A phenylalanine on one helix, next to the strand at the start of the chain, is the landmark of this site on a bacterial GyrI-like small molecule binding domain-containing protein. The binder is an antibody Fv. All structures and binding outcomes here come from computational prediction, and none has been measured experimentally.

Target: MELCVQCLHLGSYGKEPATMAKMHAFIEDSGYELDFQEGRHHHEIYLSDPRRVAPDKLKTILRVPVK

Starting Fv: VH: QVQLVQSGAEVKKPGSSVKVSCKASGGTLSNYNIGWVRQAPGQGLEWVGSVDVYFDETNYARKFQGRVTITADKSSNIAYMELTSLRFEDTAVYYCARLPGPGFLQVPGDPDSDRYVWGQGTTVTVSS VL: QSALTQPPSASGSPGQSVTISCTGTYNDDDYFDFVSWYQQHAGKVPKLMIFEATRPSSGVPDRFSGSKSGNTASLTVSGLQAEDEADYYCSSFDFDDLTYVFGGGTKLTVL

Predicted complex (target, then binder):
Amino acid sequence: MELCVQCLHLGSYGKEPATMAKMHAFIEDSGYELDFQEGRHHHEIYLSDPRRVAPDKLKTILRVPVK
Amino acid sequence: QVQLVQSGAEVKKPGSSVKVSCKASGGTLSNYNIGWVRQAPGQGLEWVGSVDVYFDETNYARKFQGRVTITADKSSNIAYMELTSLRFEDTAVYYCARLPGPGFLQVPGDPDSDRYVWGQGTTVTVSS
Amino acid sequence: QSALTQPPSASGSPGQSVTISCTGTYNDDDYFDFVSWYQQHAGKVPKLMIFEATRPSSGVPDRFSGSKSGNTASLTVSGLQAEDEADYYCSSFDFDDLTYVFGGGTKLTVL
Repeated sequence: MELCVQCLHLGSYGKEPATMAKMHAFIEDSGYELDFQEGRHHHEIYLSDPRRVAPDKLKTILRVPVK
Repeated sequence: QVQLVQSGAEVKKPGSSVKVSCKASGGTLSNYNIGWVRQAPGQGLEWVGSVDVYFDETNYARKFQGRVTITADKSSNIAYMELTSLRFEDTAVYYCARLPGPGFLQVPGDPDSDRYVWGQGTTVTVSS
Repeated sequence: QSALTQPPSASGSPGQSVTISCTGTYNDDDYFDFVSWYQQHAGKVPKLMIFEATRPSSGVPDRFSGSKSGNTASLTVSGLQAEDEADYYCSSFDFDDLTYVFGGGTKLTVL
């Protein structure tokens, strides 16, 4: 598996930047670097159906590649 | 290789408190979600609570809400579980463990990412 | 809140396959992907065998496999050996409360 950092995001998609900021702080503290290259992307794994779940109850796994 | 080493056995009276420690060695505690799981004599496993060490975020089983406090000290690489107002039924072995789960900060692809180790257990006996 | 139901016991003869079920009330589907299975020999600490429903933990023999369907996860032990005699626990993560729950355990006996 490619080296990544991931974290659960609880809430609306519009609040993901706050969760991403926490992940970036961890990446810097741990000595990793972001590794967005051809073929390596930000991934979101949606655990909730937005048609059935209120925005503040959505659950999403955010995954970013690192090196 | 990461290991979790727990503090020694405790004998306590009803109504008192106990604080069990869990030290990580061979790695940093910061990358871990540390869970506490207990097992009463002859019984199954029961989750008490967890701490996401990097974010200092805790969650407790409803049964223990108000009686348990879980903390982590990143500088010393030690996590703690304190249980207050002890009762006879709190007699158990208390384990700290790195538990798998999607709600925690994780580093897939790191060789140590999938190592979900358990401490050796701490026996807490509540007796008059 | 979720509860996980396991049979209290299971048994098989050496070389056979045994499947232990773990059934939850946490039945919103795609979220039962985070079931774990633990093996505990008498007097020993639990050992993670399977996580994320199907992923073997490091060093776990191939004869241990996990699966899921709906609100039921299963641990299958094939090629049963005497040392597989132990208690087995499932565990799941509850996304609504951000909590863990353990099943009551299954005592596996090798006949």

Binder residues are marked VH or VL and numbered sequentially along each chain; unmarked residues are the target's. At the start, VH CDR-H3 forms backbone hydrogen bonds with Cys4 and Gln6 and rests against that phenylalanine, Phe26. CDR-H2 meets the helix from Lys22 to Asp29, while VL covers Leu8, Leu10, Leu47, Lys59 and Ile61. Each round edits the baseline, the best design so far, and is compared with it.

In round 1, VH Tyr54Asn + VL Tyr31Glu is predicted to bind more weakly. VH Tyr54 packs against Phe26 and Asp29 and hydrogen bonds to Asp29 and the Ala25 backbone, while VL Tyr31 lies on Leu47. Both rings give way to smaller polar groups, but the variant cannot be placed reliably, so the cause is unresolved.

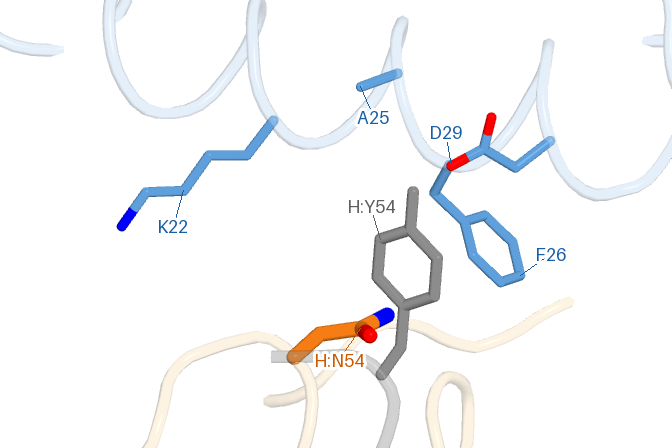
VH Tyr54Asn near Lys22, Ala25, Phe26 and Asp29, with the old side chain gray, the new one orange and target residues blue. Each close-up shows one of several predicted models, with close polar atoms joined by dashes; the text goes by what most predictions agree on, which may be fewer bonds.

Round 2, VH Val107Asp + VH Asp110Ala, is expected to hurt. Again no dependable pose emerges. VH Val107 sits against Phe26 and Tyr32, whereas VH Asp110 only grazes Leu3 and Tyr32. Burying a carboxylate against aromatic rings is a plausible cost.

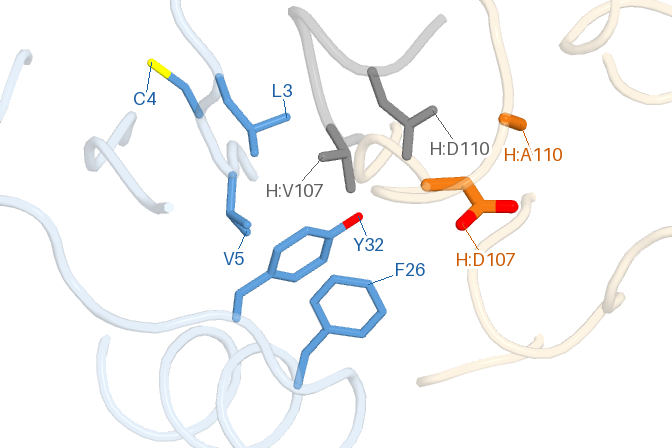
VH Val107Asp + VH Asp110Ala, overlaid on the earlier pose, near Leu3, Phe26 and Tyr32.

VH Pro108Arg + VL Tyr100Leu, in round 3, is predicted to stabilize the complex and becomes the baseline. VH Arg108 keeps the proline's Met1 contact and backbone bond to Cys4, and trades packing on Gln6 for Cys4 and Arg63, despite the latter's like charge. VL position 100 has no steady contact either way. Salt bridges to Lys22 and Lys59 disappear, but VH Phe104 gains a backbone bond to Leu8, so longer pairing with the strand may explain the gain.

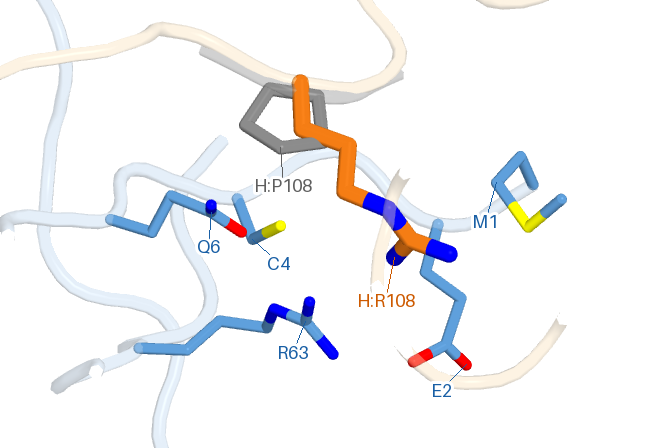
VH Pro108Arg beside Met1, Cys4, Gln6 and Arg63.

Round 4 brings VH Leu105Glu + VL Asp96Gly, which is predicted to be deleterious. VH Glu105 gives up the leucine's packing on Phe26, and VL Gly96 loses a backbone bond to Lys59. The bond from VH Phe104 to Leu8 also goes, although the Lys22 salt bridge returns. A charge probably suits Phe26 poorly, but either edit could contribute.

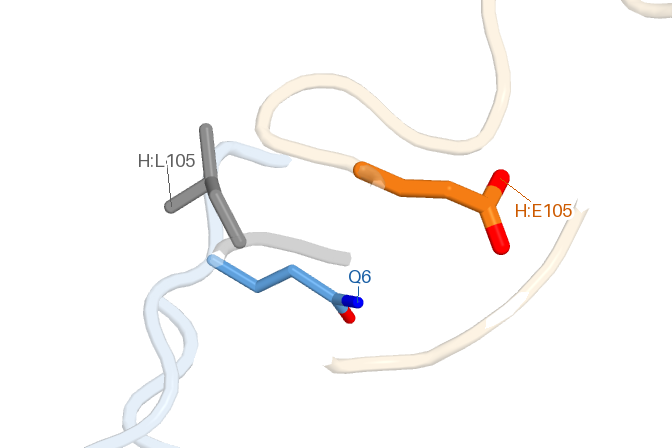
VH Leu105Glu near Gln6, with the old binder overlaid on the new pose.

With VH Phe104Ile + VH Val107Ile, round 5 is predicted to bind far more weakly. VH Ile104 keeps the backbone bond to Leu8 but loses the ring's packing on Leu8 and Leu10. VH Ile107 still meets Phe26 and Tyr32, yet VH Arg108 stops packing on Met1 and Cys4, and VH Asp110 loses a hydrogen bond to Tyr32. These conservative edits appear to unsettle the neighboring loop.

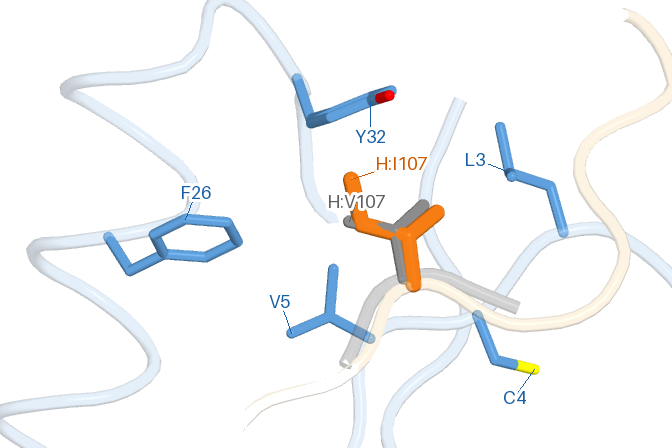
VH Val107Ile among Leu3, Val5, Phe26 and Tyr32.

In round 6, VH Phe55Leu + VL Thr99Glu is expected to help, and both edits are carried forward. VH Leu55 retains the phenylalanine's packing on Lys22 and gives up Cys7, while VL position 99 has no lasting contact before or after. Leucine may fit the lysine's aliphatic stem well, but the contacts do not explain the gain.

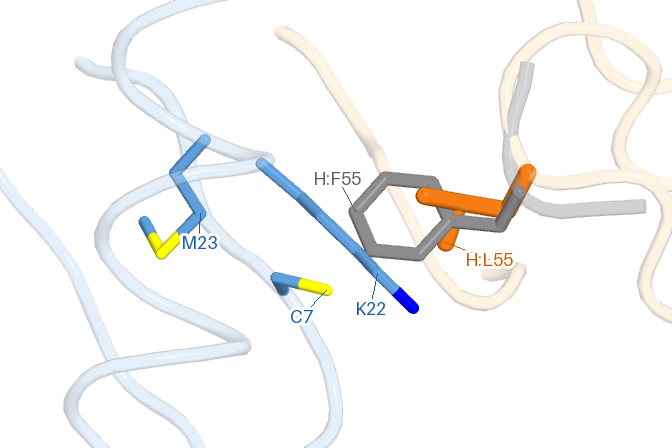
VH Phe55Leu beside Cys7, Lys22 and Met23.

Round 7, VH Gly109Asp + VL Phe34Gly, is predicted to destabilize the complex. VH Gly109 only brushes the target's first residues, whereas the aspartate presses on Glu2, another acid. VL Gly34 loses the ring's contact with Gln6. Charge repulsion and lost packing are both plausible causes.

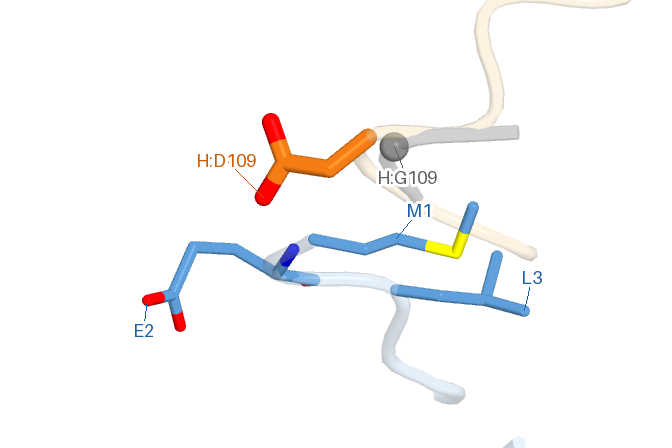
VH Gly109Asp next to Met1, Glu2 and Leu3.

VL Asp30Glu + VL Asp97Tyr is predicted to be neutral in round 8, and the baseline stands. VL Asp30 skims Arg63, the glutamate makes no steady contact, and VL position 97 has none in either form. VL Tyr31 replaces VL Phe32 on Leu47, and VL Arg55 bonds to the Met1 backbone. Both edited positions seem peripheral.

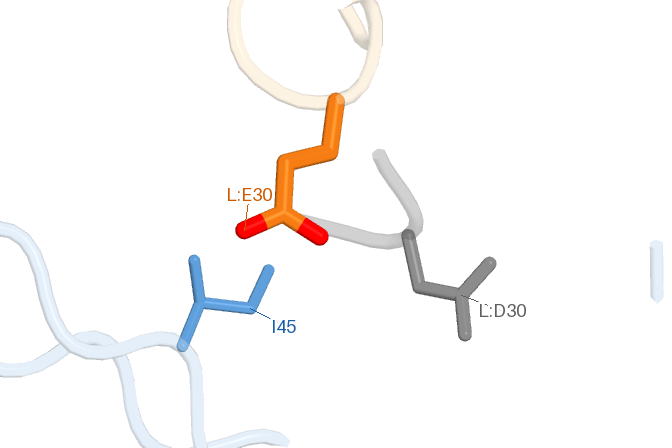
VL Asp30Glu near Ile45, with the old binder overlaid on the new pose.

For round 9, VH Gln106Ser + VH Gly109Met is predicted to be harmful. VH Ser106 preserves the backbone bond to Gln6, and VH Met109 adds packing on Met1 and Glu2, so lost contacts offer no explanation. As in round 7, the loop may prefer glycine's flexibility at VH position 109, though neither round isolates that edit.

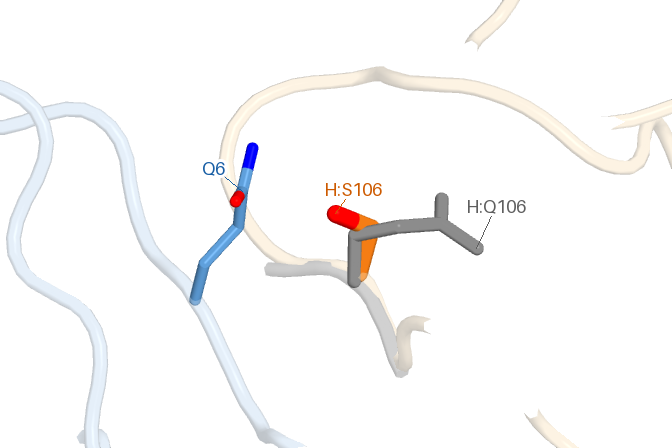
VH Gln106Ser opposite Gln6.

Round 10 tests VH Val107Trp + VH Asp110Ser, and the variant is predicted to bind more weakly. The tryptophan reaches beyond Phe26 and Tyr32 to Leu3, Val5 and Ser30, while VH Ser110 loses the aspartate's hydrogen bond to Tyr32. The added bulk may crowd the pocket, or simply fail to repay the missing bond.

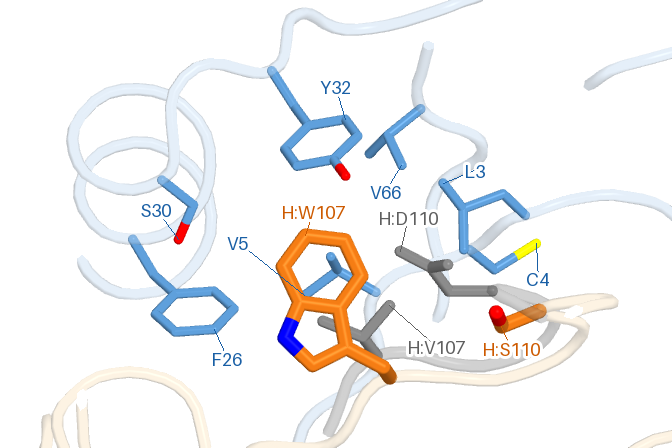
VH Val107Trp + VH Asp110Ser among Leu3, Val5, Phe26, Ser30 and Tyr32.

VH Val107Met + VL Phe32Tyr, in round 11, is expected to hurt. VH Met107 adds Leu3 and Val5 to the valine's contacts, and VL Tyr32 stays on Leu47. The bond from VH Asp110 to Tyr32 is lost, as is VL Leu98 packing on Lys59. Every larger residue tried at VH position 107 coincides with loss of that bond, suggesting that valine's size suits the loop.

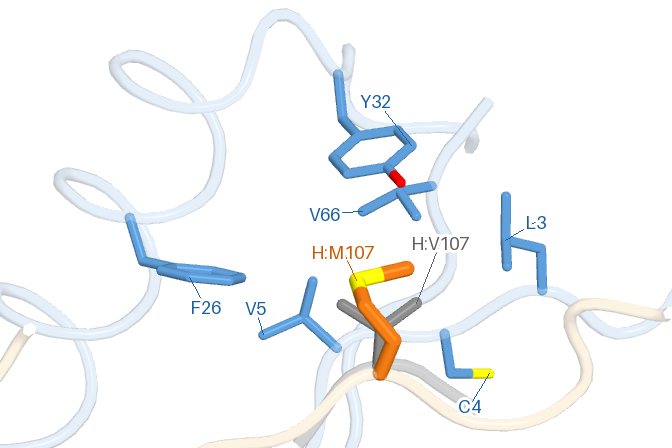
VH Val107Met among Leu3, Val5, Phe26 and Tyr32.

In round 12, VH Phe104Val + VL Phe32Tyr is predicted to be harmless, without displacing the baseline. The pose shifts. VH Val104 loses the Leu8 backbone bond and Leu10 packing, while VL Tyr32 spreads from Leu47 to Leu8, Lys59 and Ile61 and hydrogen bonds to Lys59. VH Tyr54 loosens from the helix as VH Asn33 and VH Asp52 engage Lys22. Gains and losses apparently cancel.

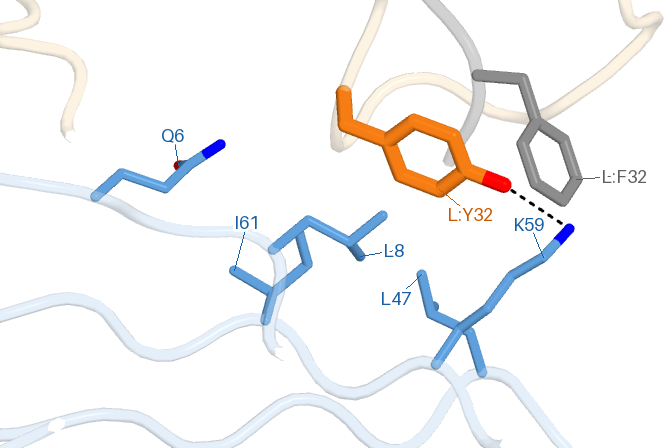
VL Phe32Tyr near Leu8, Leu47, Lys59 and Ile61, with the old binder overlaid on the new pose.

Round 13, VH Leu55Phe + VH Pro108 restored by Arg108Pro, is predicted to be strongly deleterious. VH Phe55 regains Cys7, and VH Pro108 packs on Gln6 instead of Arg63, while VH Leu105 loses Cys7. These contact changes are modest for so large a drop. Because the VL edits of rounds 3 and 6 remain, the result suggests that the VH pair matters, without separating its members.

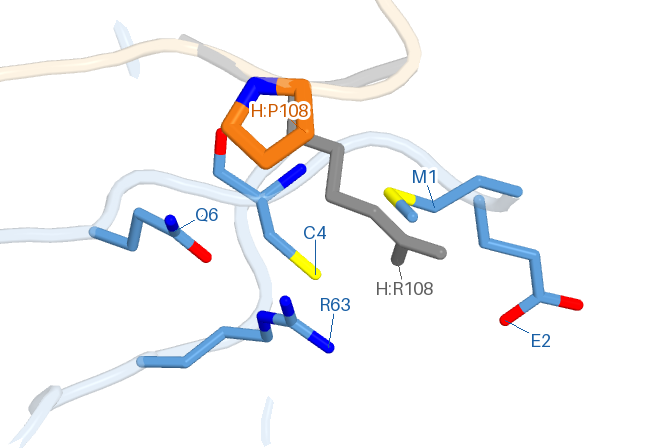
VH Arg108Pro beside Met1, Cys4, Gln6 and Arg63.

VH Tyr54Ser + VL Asp96Asn, in round 14, is predicted to leave binding about the same and is not kept. The serine gives up the tyrosine's packing and hydrogen bonds along the helix, but VH Leu55 gains Cys7 and a backbone bond to Lys22, perhaps compensating. VL Asn96 keeps the backbone bond to Lys59. Losing the VH Tyr54 ring therefore need not explain round 1.

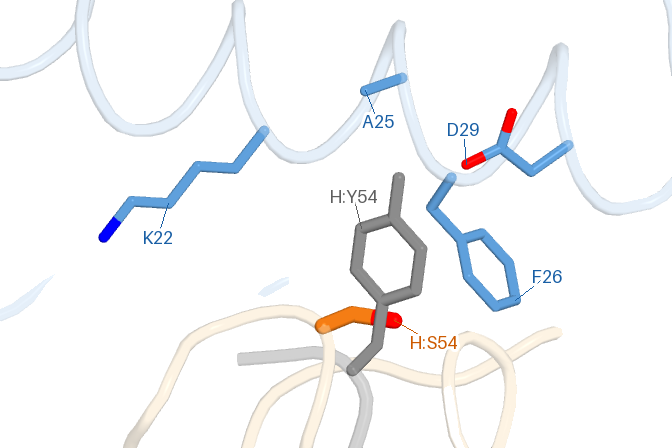
VH Tyr54Ser facing Lys22, Ala25, Phe26 and Asp29.

Round 15 introduces VH Asn31Thr + VH Phe104Arg, which is predicted to bind more tightly and becomes the baseline. VH Thr31 packs on Asp29 where the asparagine met Phe26. VH Arg104 keeps the Leu10 contact and Leu8 backbone bond, adding packing on Cys7 and Leu8 and further hydrogen bonding to the Leu8 backbone. VH Arg108 also bonds to Gln6. Arginine's long stem and polar tip plausibly suit this strand, though the threonine may share the credit.

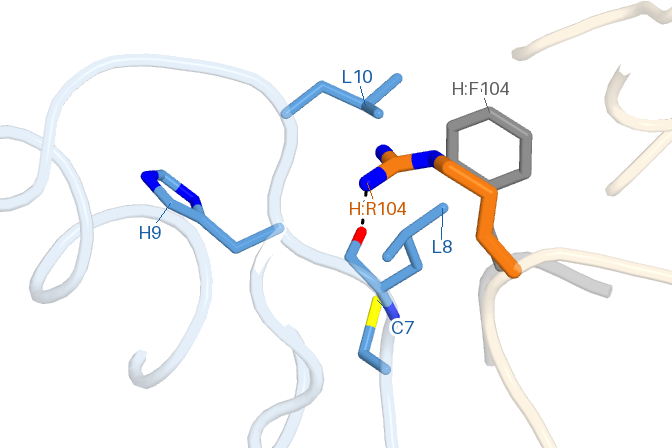
VH Phe104Arg along Cys7, Leu8, His9 and Leu10.

In round 16, VL Asp33Leu + VL Asp96Arg is predicted to be neutral, leaving the baseline in place. VL position 33 has no steady contact in either form, and VL Arg96 retains the backbone bond to Lys59 despite the reversed charge. VH Arg104 leaves Leu10 and nears the like-charged Lys22. Side-chain charge at VL position 96 seems to matter little.

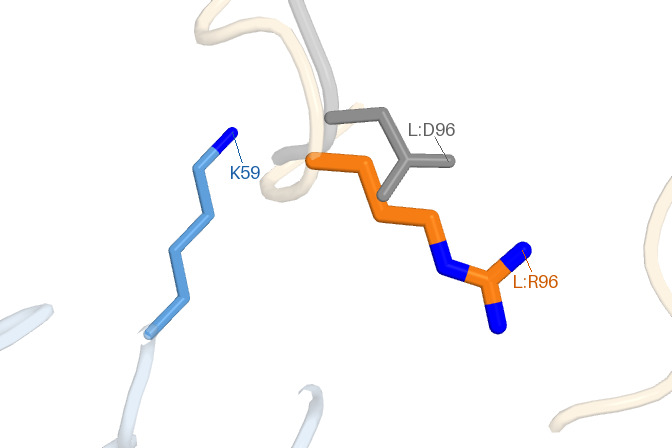
VL Asp96Arg beside Lys59.

The best design comes from round 15 and is predicted to bind far more tightly than the start, with a confidently modelled interface. It carries VH Asn31Thr + Phe55Leu + Phe104Arg + Pro108Arg and VL Thr99Glu + Tyr100Leu.

Final Fv: VH: QVQLVQSGAEVKKPGSSVKVSCKASGGTLSTYNIGWVRQAPGQGLEWVGSVDVYLDETNYARKFQGRVTITADKSSNIAYMELTSLRFEDTAVYYCARLPGPGRLQVRGDPDSDRYVWGQGTTVTVSS VL: QSALTQPPSASGSPGQSVTISCTGTYNDDDYFDFVSWYQQHAGKVPKLMIFEATRPSSGVPDRFSGSKSGNTASLTVSGLQAEDEADYYCSSFDFDDLELVFGGGTKLTVL

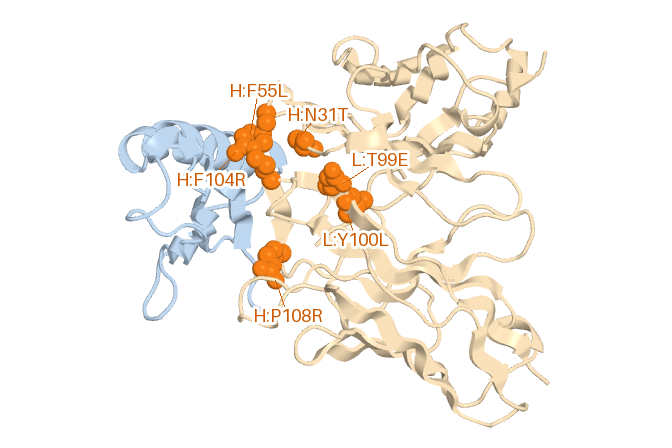
The final complex, with the target pale blue, the binder pale orange and side chains that differ from the start as orange spheres.

The predictions favor a CDR-H3 whose backbone pairs with Cys4, Gln6 and Leu8 through VH positions 108, 106 and 104. They favor arginine at VH 104 and 108, able both to pack and to hydrogen bond, with glutamine retained between them. Phe26 and Tyr32 are best served by VH Leu105 and the compact VH Val107, with VH Asp110 bonding to Tyr32. Leucine at VH 55 suits Lys22, while VH Tyr54 appears replaceable. VL contributes aromatic cover for Leu8, Ile45, Leu47 and Ile61, and backbone bonds to Lys59; the starting salt bridges seem dispensable.

Since edits come in pairs, these preferences remain inferences. The predictions argue against acids facing Phe26, anything larger than valine at VH 107, replacing VH Gly109, and stripping the ring from VL Phe34. Extra contact area is not expected to help when it disturbs the loop's existing hydrogen bonds.